Interviewer: The target is the S1 motif domain of Arabidopsis thaliana chloroplastic PIGMENT DEFECTIVE 338: NEPIEVKITEWNTGGLLTRIEGLRAFIPKQELVKKVNTFTELKENVGRRFLVQITRLNEDKNDLILSEK

The starting binder is a nanobody: EVQLLESGGGLVQPGGSLRLSCAASGFTFETYTMSWVRQAPGKGPEWVSGIVEVGDYPYYADSVKGRFTISRDNSKNTLYLQMNSLRAEDTAVYYCARERRGGGDGDGLFAYRGQGTLVTVSS

This is the structural model for those sequences.
């Protein structure tokens, strides 16, 4: 469960999007240490770096779910 | 062209259940975050629930958490909302919405939505 640094590339209403080694990855907003209350606060994270852990790997879809916590 | 068609609304008693469906066409359904947005009579729109295309990850407004379940069937291009333990305050027109990719300003975030389906919760 070694943490990984990621750079946020996009956002949606549920959280933050990034990629790890080409795979799509998503940090749910409830998995962020700092609470976000508005969509503007989510958008402001685009381009920022977060230290995260992988909590779910879907090999069939090559999707990763991440957590900052 | 993007088309979203909601169905499954109706009249139900408090404590009851309904399952809403949204048939999607005109876009690559599985690559978009999808949401349900509702609008009660005389009120502004309220976001209810979404399901992120990455991992099909569901998320909910606090007002519906534990009572509603969003899901999607990407092979059928269909979005669902299972609504349990319904309350009078859940009365609204429910819209299926495709979230704008990459985000956007307020009105543009849910610009792609259907005509809605009416849910009435009343004794």
């Amino acid at each position: 469960n070694e943490p990984i640094e990621v750079k946020i590339t996009e956002w949606n209403t549920g959280g933050l999007l990034t990629r790890i080694e080409g795979l799509r990855a998503f940090i749910p907003k409830q998995e962020l240490v700092k609470k976000v209350n508005t969509f503007t606060e989510l958008k402001e994270n685009v381009g920022r770096r977060f230290l995260v852990q992988i909590t779910r790997l879907n090999e069939d879809k090559n999707d990763l779910i991440l957590s900052e916590k | 062209e993007v088309q979203l068609l909601e169905s499954g609304g109706g009249l139900v008693q408090p404590g009851g259940s309904l399952r809403l469906s949204c048939a999607a066409s005109g876009f690559t359904f599985e690559t978009y975050t999808m949401s349900w947005v509702r609008q009660a009579p005389g009120k502004g729109p309220e976001w209810v629930s979404g399901i992120v295309e990455v991992g099909d990850y569901p998320y909910y407004a606090d007002s519906v958490k534990g009572r509603f379940t969003i899901s999607r069937d990407n092979s059928k291009n269909t979005l669902y909302l299972q609504m349990n333990s319904l309350r009078a305050e859940d009365t609204a027109v429910y819209y299926c919405a495709r979230e704008r990719r990459g985000g956007g300003d307020g009105d543009g975030l849910f610009a792609y939505r259907g005509q809605g389906t009416l849910v009435t919760v009343s004794s």

Where do they meet?

Designer: All structures and binding effects here are predicted, not measured. Numbering runs sequentially along each chain, without an antibody scheme. In the binder's CDR2 loop, Val52, Val54 and Tyr57 surround target Phe26, while Tyr59 meets target Thr13 and Gly14. CDR1's Thr33 hydrogen-bonds to target Asn12. In CDR3, Glu99 bonds to target Thr13, and Leu109 rests against target Trp11 and Phe39.

Interviewer: Each round is compared with the working design, the best so far. Is p.Gly55Ala predicted to be better, worse or tied?

Designer: Better, and it becomes the working design. This CDR2 position keeps its backbone hydrogen bonds to target Arg56 and Asp63, while the added methyl reaches target Asn58 and Ile65, probably filling a small gap.

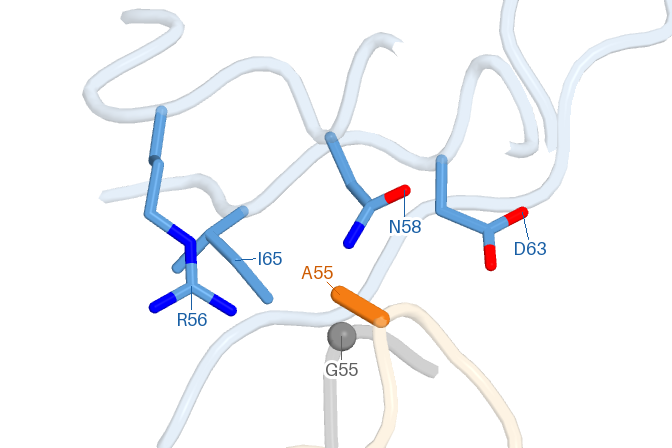
The p.Gly55Ala site, with the old residue gray, the new orange, and target Arg56, Asn58, Asp63 and Ile65 blue. The close-ups each come from a single predicted structure, whose polar contacts are dashed; the discussion ignores those that don't recur across predictions.

Interviewer: Is predicted binding preserved, improved or reduced following p.Tyr57Arg?

Designer: Greatly reduced. The tyrosine lies against target Phe26, Pro28 and Ile65 and hydrogen-bonds to Gln30. With arginine, no reliable binding arrangement emerges. A flexible, charged chain probably suits that nonpolar patch poorly.

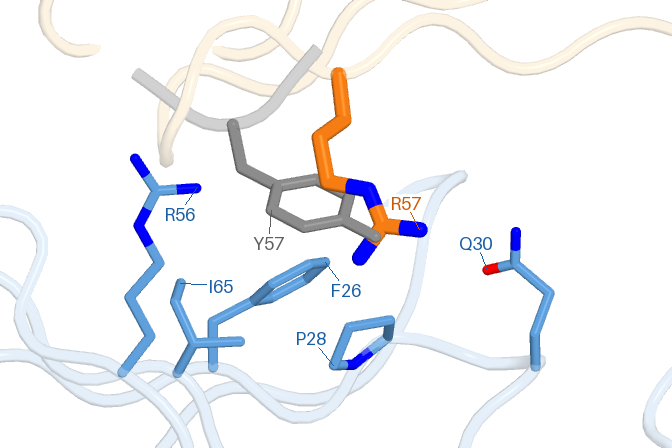
Binder p.Tyr57Arg with target Phe26, Pro28, Gln30 and Ile65.

Interviewer: Does p.Glu99His/p.Gly103Gln/p.Leu109Phe reduce predicted affinity?

Designer: Yes, it does. His99 touches target Asn12 but loses glutamate's hydrogen bonds to Thr13. Phe109 keeps only target Phe39, giving up Trp11 and Thr13, and binder position 103 stays peripheral. Either loss could matter, but these CDR3 mutations arrive together.

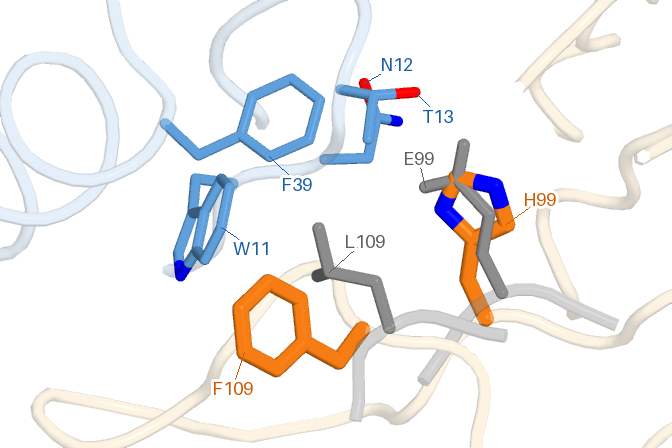
Binder p.Glu99His/p.Leu109Phe with target Trp11, Asn12, Thr13 and Phe39.

Interviewer: How would you tag the prediction for p.Val52Ile: better, worse or tie?

Designer: Worse. Both side chains touch target Phe26, so the contacts don't explain it. There may be little room for an extra carbon.

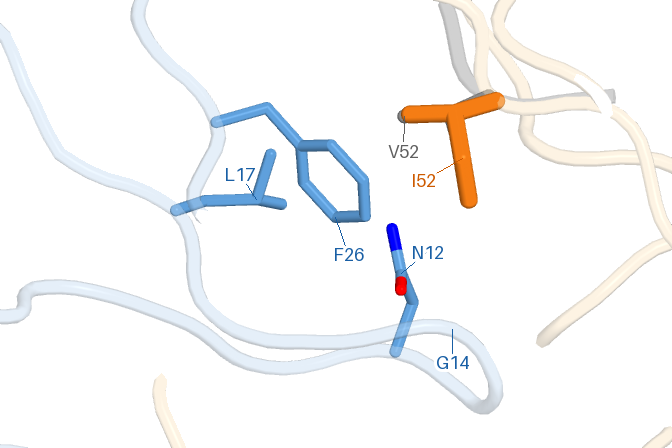
Binder p.Val52Ile with target Asn12, Leu17 and Phe26.

Interviewer: What happens to predicted binding following p.Leu109Tyr?

Designer: It is roughly preserved, and the working design keeps leucine. Tyrosine retains target Thr13 and Phe39 but loses Trp11, so the larger ring seems tolerated without offering an advantage.

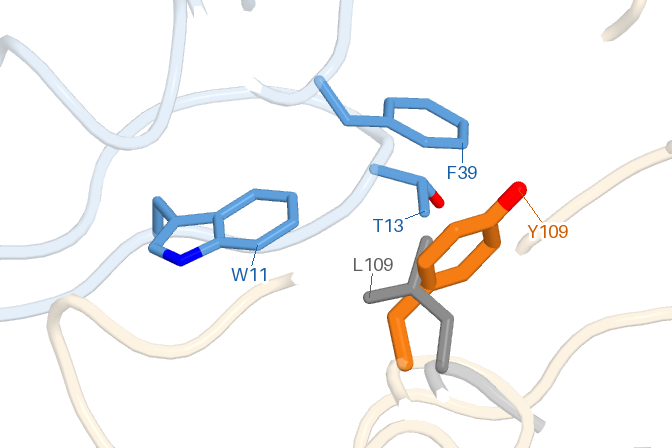
Binder p.Leu109Tyr with target Trp11, Thr13 and Phe39.

Interviewer: Does p.Tyr57Trp/p.Glu99Leu lower the expected affinity?

Designer: Yes, sharply, and the binder cannot be placed with confidence. Tryptophan is bulkier and lacks the hydroxyl for target Gln30, while leucine's side chain cannot hydrogen-bond to target Thr13. Either could be responsible.

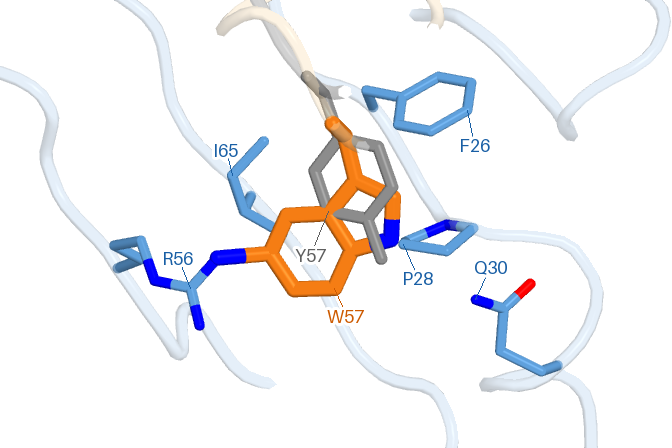
Binder p.Tyr57Trp with target Phe26, Pro28, Gln30 and Ile65.

Interviewer: Is p.Val54Met/p.Gly102Arg/p.Gly104Gln modelled as better, worse or level?

Designer: Far worse. Met54 keeps valine's target neighbours: Leu17, Arg24, Ala25, Phe26 and Asp63. In CDR3, Arg102 trades a backbone hydrogen bond to target Glu10 for packing, and Gln104 finds no lasting partner. Binder Glu53 and Tyr57 lose their hydrogen bonds to target Arg24 and Gln30. A new salt bridge from binder Asp105 to target Lys43 apparently cannot compensate.

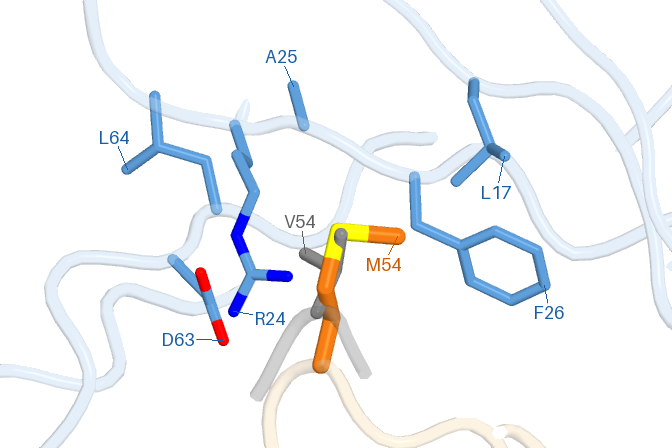
Binder p.Val54Met with target Leu17, Arg24, Phe26 and Asp63.

Interviewer: Is computed binding preserved, improved or reduced with p.Val52Met?

Designer: Reduced. Methionine reaches target Asn12 as well as Phe26, but binder Glu53 loses its backbone bond to target Arg24, and binder Val54 leaves target Ala25. The longer chain may displace its own loop.

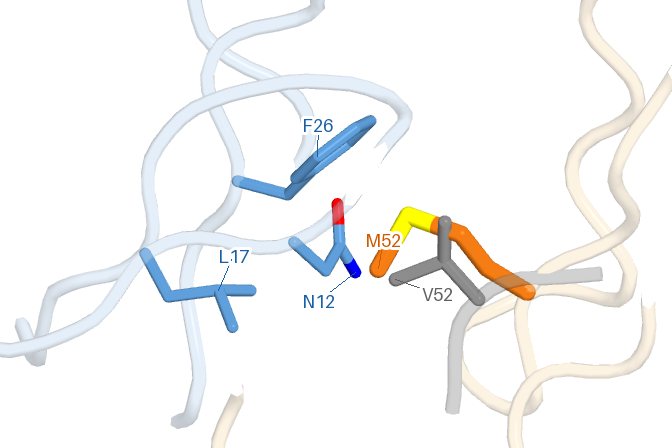
Binder p.Val52Met with target Asn12, Leu17 and Phe26.

Interviewer: Does p.Val54Ile weaken predicted binding?

Designer: Yes. Isoleucine keeps most of valine's contacts but loses target Ala25. The backbone bonds from binder Glu53 and Ala55 to target Arg24 and Asp63 also go, suggesting that even one added carbon unseats the loop.

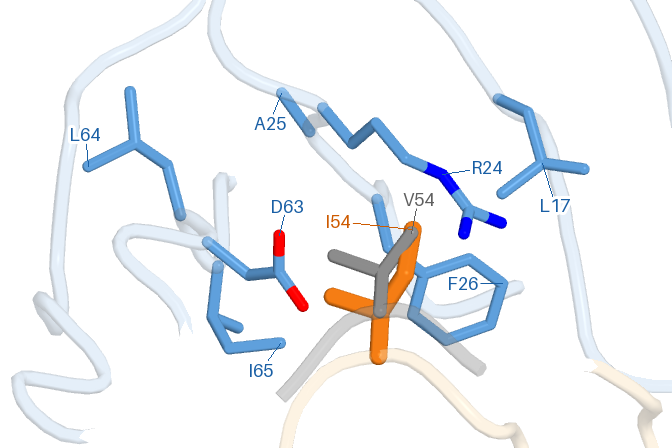
Binder p.Val54Ile with target Arg24, Ala25, Phe26 and Asp63.

Interviewer: Better, worse or tie for p.Val54Lys?

Designer: Far worse in the prediction, with no dependable placement. Despite target Asp63 nearby, lysine probably brings too much length and charge to valine's spot against target Leu17, Ala25 and Phe26.

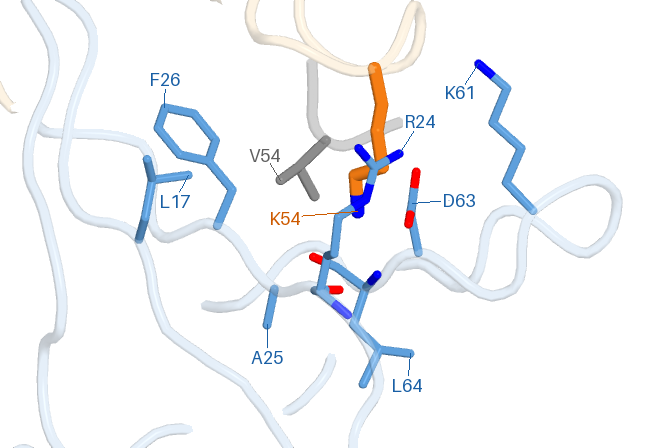
Binder p.Val54Lys laid onto the earlier pose, with target Leu17, Ala25, Phe26 and Asp63.

Interviewer: How does predicted binding respond to p.Pro58Ile/p.Arg101Tyr/p.Leu109Pro?

Designer: It improves greatly, and all three mutations enter the working design. In CDR3, Arg101 has no stable partner, whereas Tyr101 lies against target Trp11 and Asn12 and hydrogen-bonds to Trp11, backbone to backbone. Pro109 keeps target Trp11 and Phe39 but leaves Thr13. CDR2 position 58 has no consistent contact either way.

Binder Thr33 and Glu99 also gain packing against target Asn12, as does binder Arg100 against target Glu10. Tyrosine may anchor CDR3 while proline stiffens it, but no single mutation can take the credit.

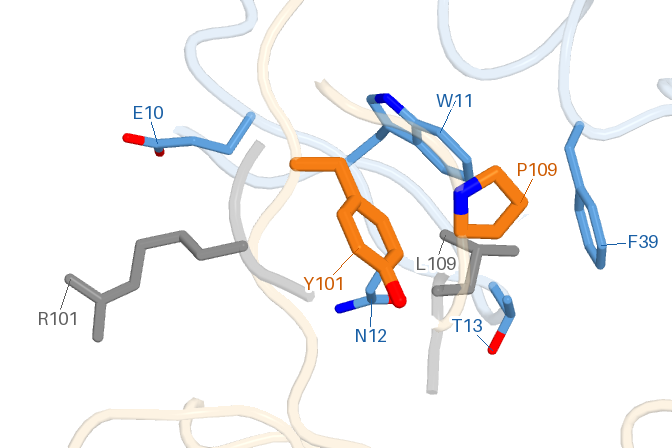
Binder p.Arg101Tyr/p.Leu109Pro with target Glu10, Trp11, Asn12 and Phe39.

Interviewer: Does p.Glu99Ser/p.Gly103Phe/p.Pro109Met reduce modelled affinity?

Designer: Yes, greatly, and the binder shifts. Ser99 loses glutamate's hold on target Asn12 and Thr13, and Met109 exchanges target Trp11 for Thr13. Phe103 finds target Glu10, Leu17 and Arg24, but the new contacts apparently don't repay the lost polar network, including binder Thr33's bond to target Asn12.

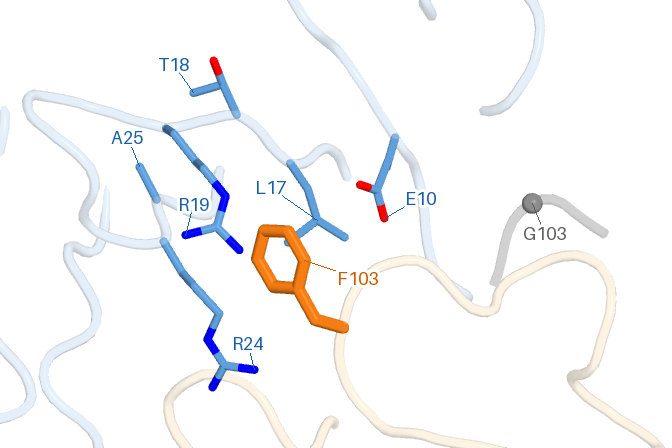
Binder p.Gly103Phe with target Glu10, Leu17 and Arg24, the old binder laid onto the new pose.

Interviewer: Is p.Asp56Gly/p.Asp107Glu predicted to be better, worse or tied?

Designer: Better, and both are carried forward. By now binder Asp56 only grazes target Lys61, and binder Asp107 only brushes target Trp11 and Lys43. Neither replacement makes a lasting contact, so the contacts leave the gain unexplained. Glycine might ease the CDR2 turn.

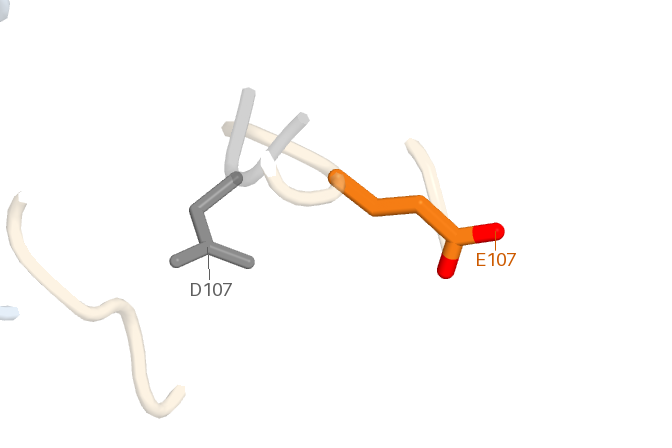
Binder p.Asp107Glu, with no target residue close enough to draw.

Interviewer: Is expected binding preserved, improved or reduced after p.Tyr59Arg?

Designer: Greatly reduced, with no convincing complex. Tyrosine covers target Thr13 and Gly14, hydrogen-bonding to the former and to the latter's backbone. Arginine probably cannot reproduce that pairing of a flat ring and a well-placed hydroxyl.

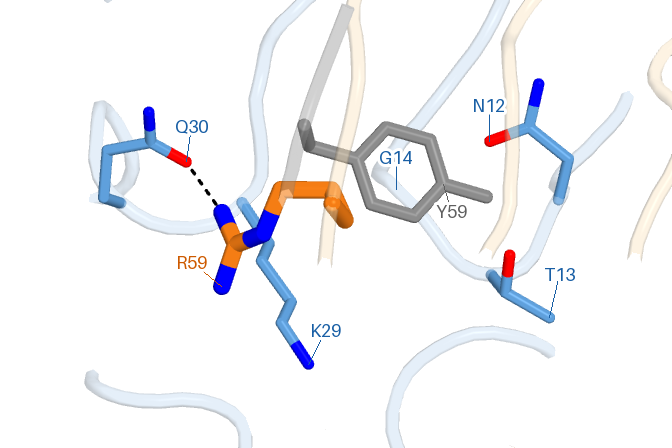
Binder p.Tyr59Arg with target Asn12, Thr13 and Gly14.

Interviewer: Does p.Val52Ser/p.Glu99Asp/p.Tyr101Arg lower predicted affinity?

Designer: Yes, by a wide margin. Asp99 keeps the bonds to target Thr13, but Ser52 only skims target Phe26, and Arg101 gives up tyrosine's hold on target Trp11 and Asn12. Binder Gly102 and Pro109 lose that tryptophan too. Loosening contact with both aromatic residues is a plausible cause.

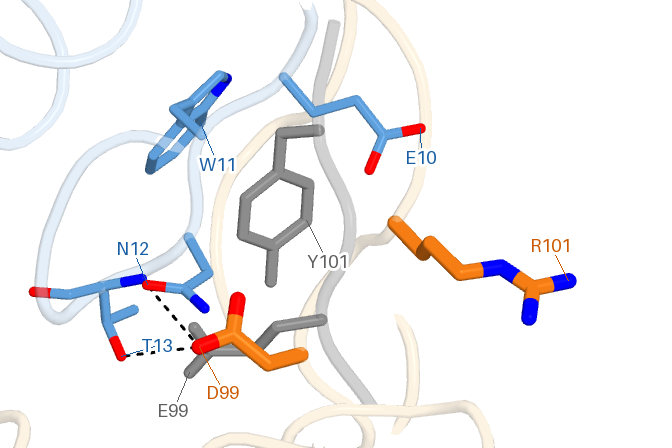
Binder p.Glu99Asp/p.Tyr101Arg with target Glu10, Trp11, Asn12 and Thr13.

Interviewer: How would you tag p.Ala55Gly/p.Ile58Pro/p.Tyr101Arg?

Designer: Far worse, as modelled, and its placement is uncertain. These reversions remove the methyl against target Asn58 and Ile65 and the ring against target Trp11 and Asn12. That fits the earlier gains, though binder position 58's share stays unknown.

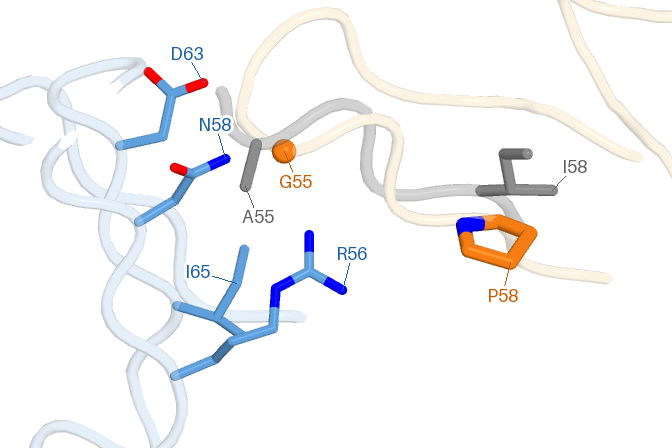
Binder p.Ala55Gly/p.Ile58Pro with target Arg56, Asn58, Asp63 and Ile65.

Interviewer: What becomes of predicted binding with p.Tyr57Ile?

Designer: It falls steeply, again without a trustworthy arrangement. Isoleucine is nonpolar but has neither a ring to span target Phe26, Pro28 and Ile65 nor a hydroxyl for Gln30. Hydrophobicity alone seems insufficient.

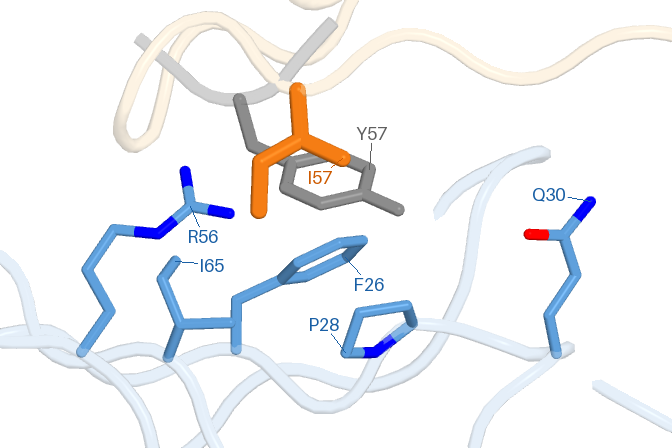
Binder p.Tyr57Ile with target Phe26, Pro28, Gln30 and Ile65.

Interviewer: Does p.Val52Phe/p.Tyr59Asn/p.Arg100Ala reduce computed affinity?

Designer: Yes, severely, and the binder moves. Phe52 still meets target Phe26, but Asn59 leaves target Thr13 and Gly14 for Lys29 and Gln30, and Ala100 loses target Glu10. Binder Glu53 and Val54 also release target Arg24. Added bulk and a missing ring could both contribute.

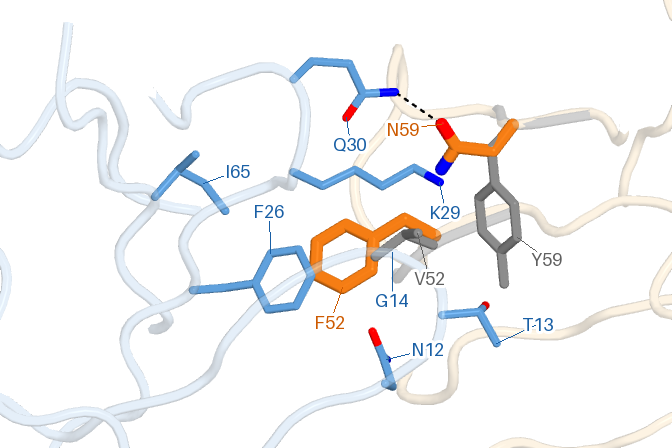
Binder p.Val52Phe/p.Tyr59Asn with target Thr13, Phe26, Lys29 and Gln30, the old binder laid onto the new pose.

Interviewer: Is the prediction for p.Tyr101Leu/p.Gly102Phe better, worse or a tie?

Designer: Far worse. Both positions lose their backbone bonds to target Trp11. Leu101 has no regular partner, while Phe102 reaches target Leu17 and Arg24 in a shifted complex. Binder Tyr59 also loses its bond to target Gly14, so the new packing seems to come at the expense of established contacts.

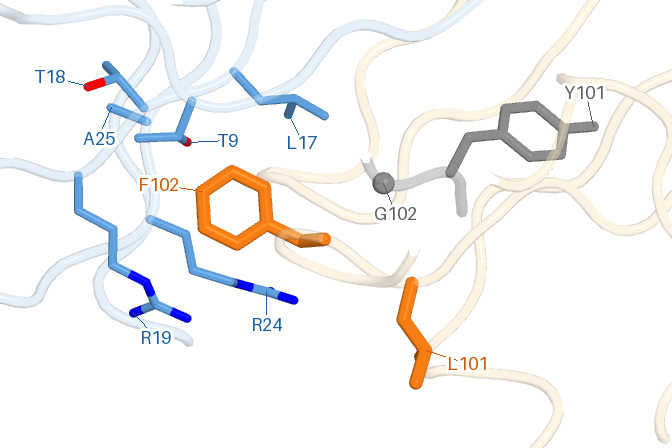
Binder p.Tyr101Leu/p.Gly102Phe with target Leu17 and Arg24, the old binder laid onto the new pose.

Interviewer: Which design is best overall?

Designer: The one carrying p.Gly55Ala/p.Asp56Gly/p.Pro58Ile/p.Arg101Tyr/p.Asp107Glu/p.Leu109Pro. It is predicted to bind far better than the start, with a confidently modelled interface.

Its sequence is: EVQLLESGGGLVQPGGSLRLSCAASGFTFETYTMSWVRQAPGKGPEWVSGIVEVAGYIYYADSVKGRFTISRDNSKNTLYLQMNSLRAEDTAVYYCARERYGGGDGEGPFAYRGQGTLVTVSS

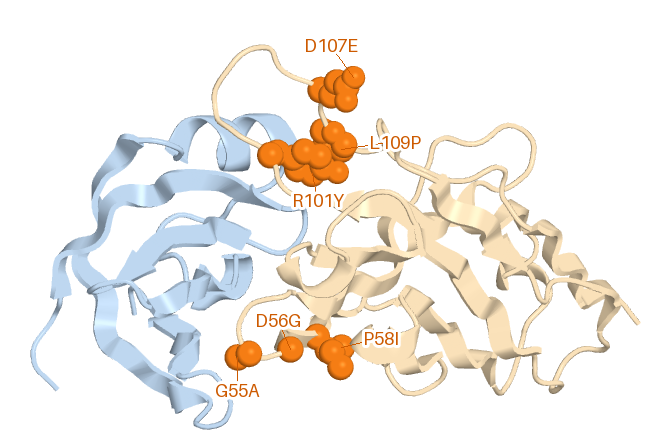
The final complex, with the target pale blue, the binder pale orange and side chains that differ from the start as orange spheres.

Interviewer: What does this target want from a binder?

Designer: In CDR2, the predictions favor compact nonpolar residues: valines at 52 and 54 against target Phe26, and alanine at 55 against target Asn58 and Ile65. They favor tyrosines at 57 and 59, combining ring packing with hydrogen bonds to target Gln30 and Thr13 respectively.

Around target Trp11, Asn12 and Thr13, they favor binder Thr33 and Glu99 for side-chain hydrogen bonds, Tyr101 and Gly102 for backbone bonds, and Pro109 for packing that extends to target Phe39. Those CDR3 preferences rest on combined mutations, and Thr33 is never varied.

They argue against enlarging either valine, replacing either CDR2 tyrosine, or gaining contacts through bulky replacements for CDR3 glycines while existing hydrogen bonds are lost.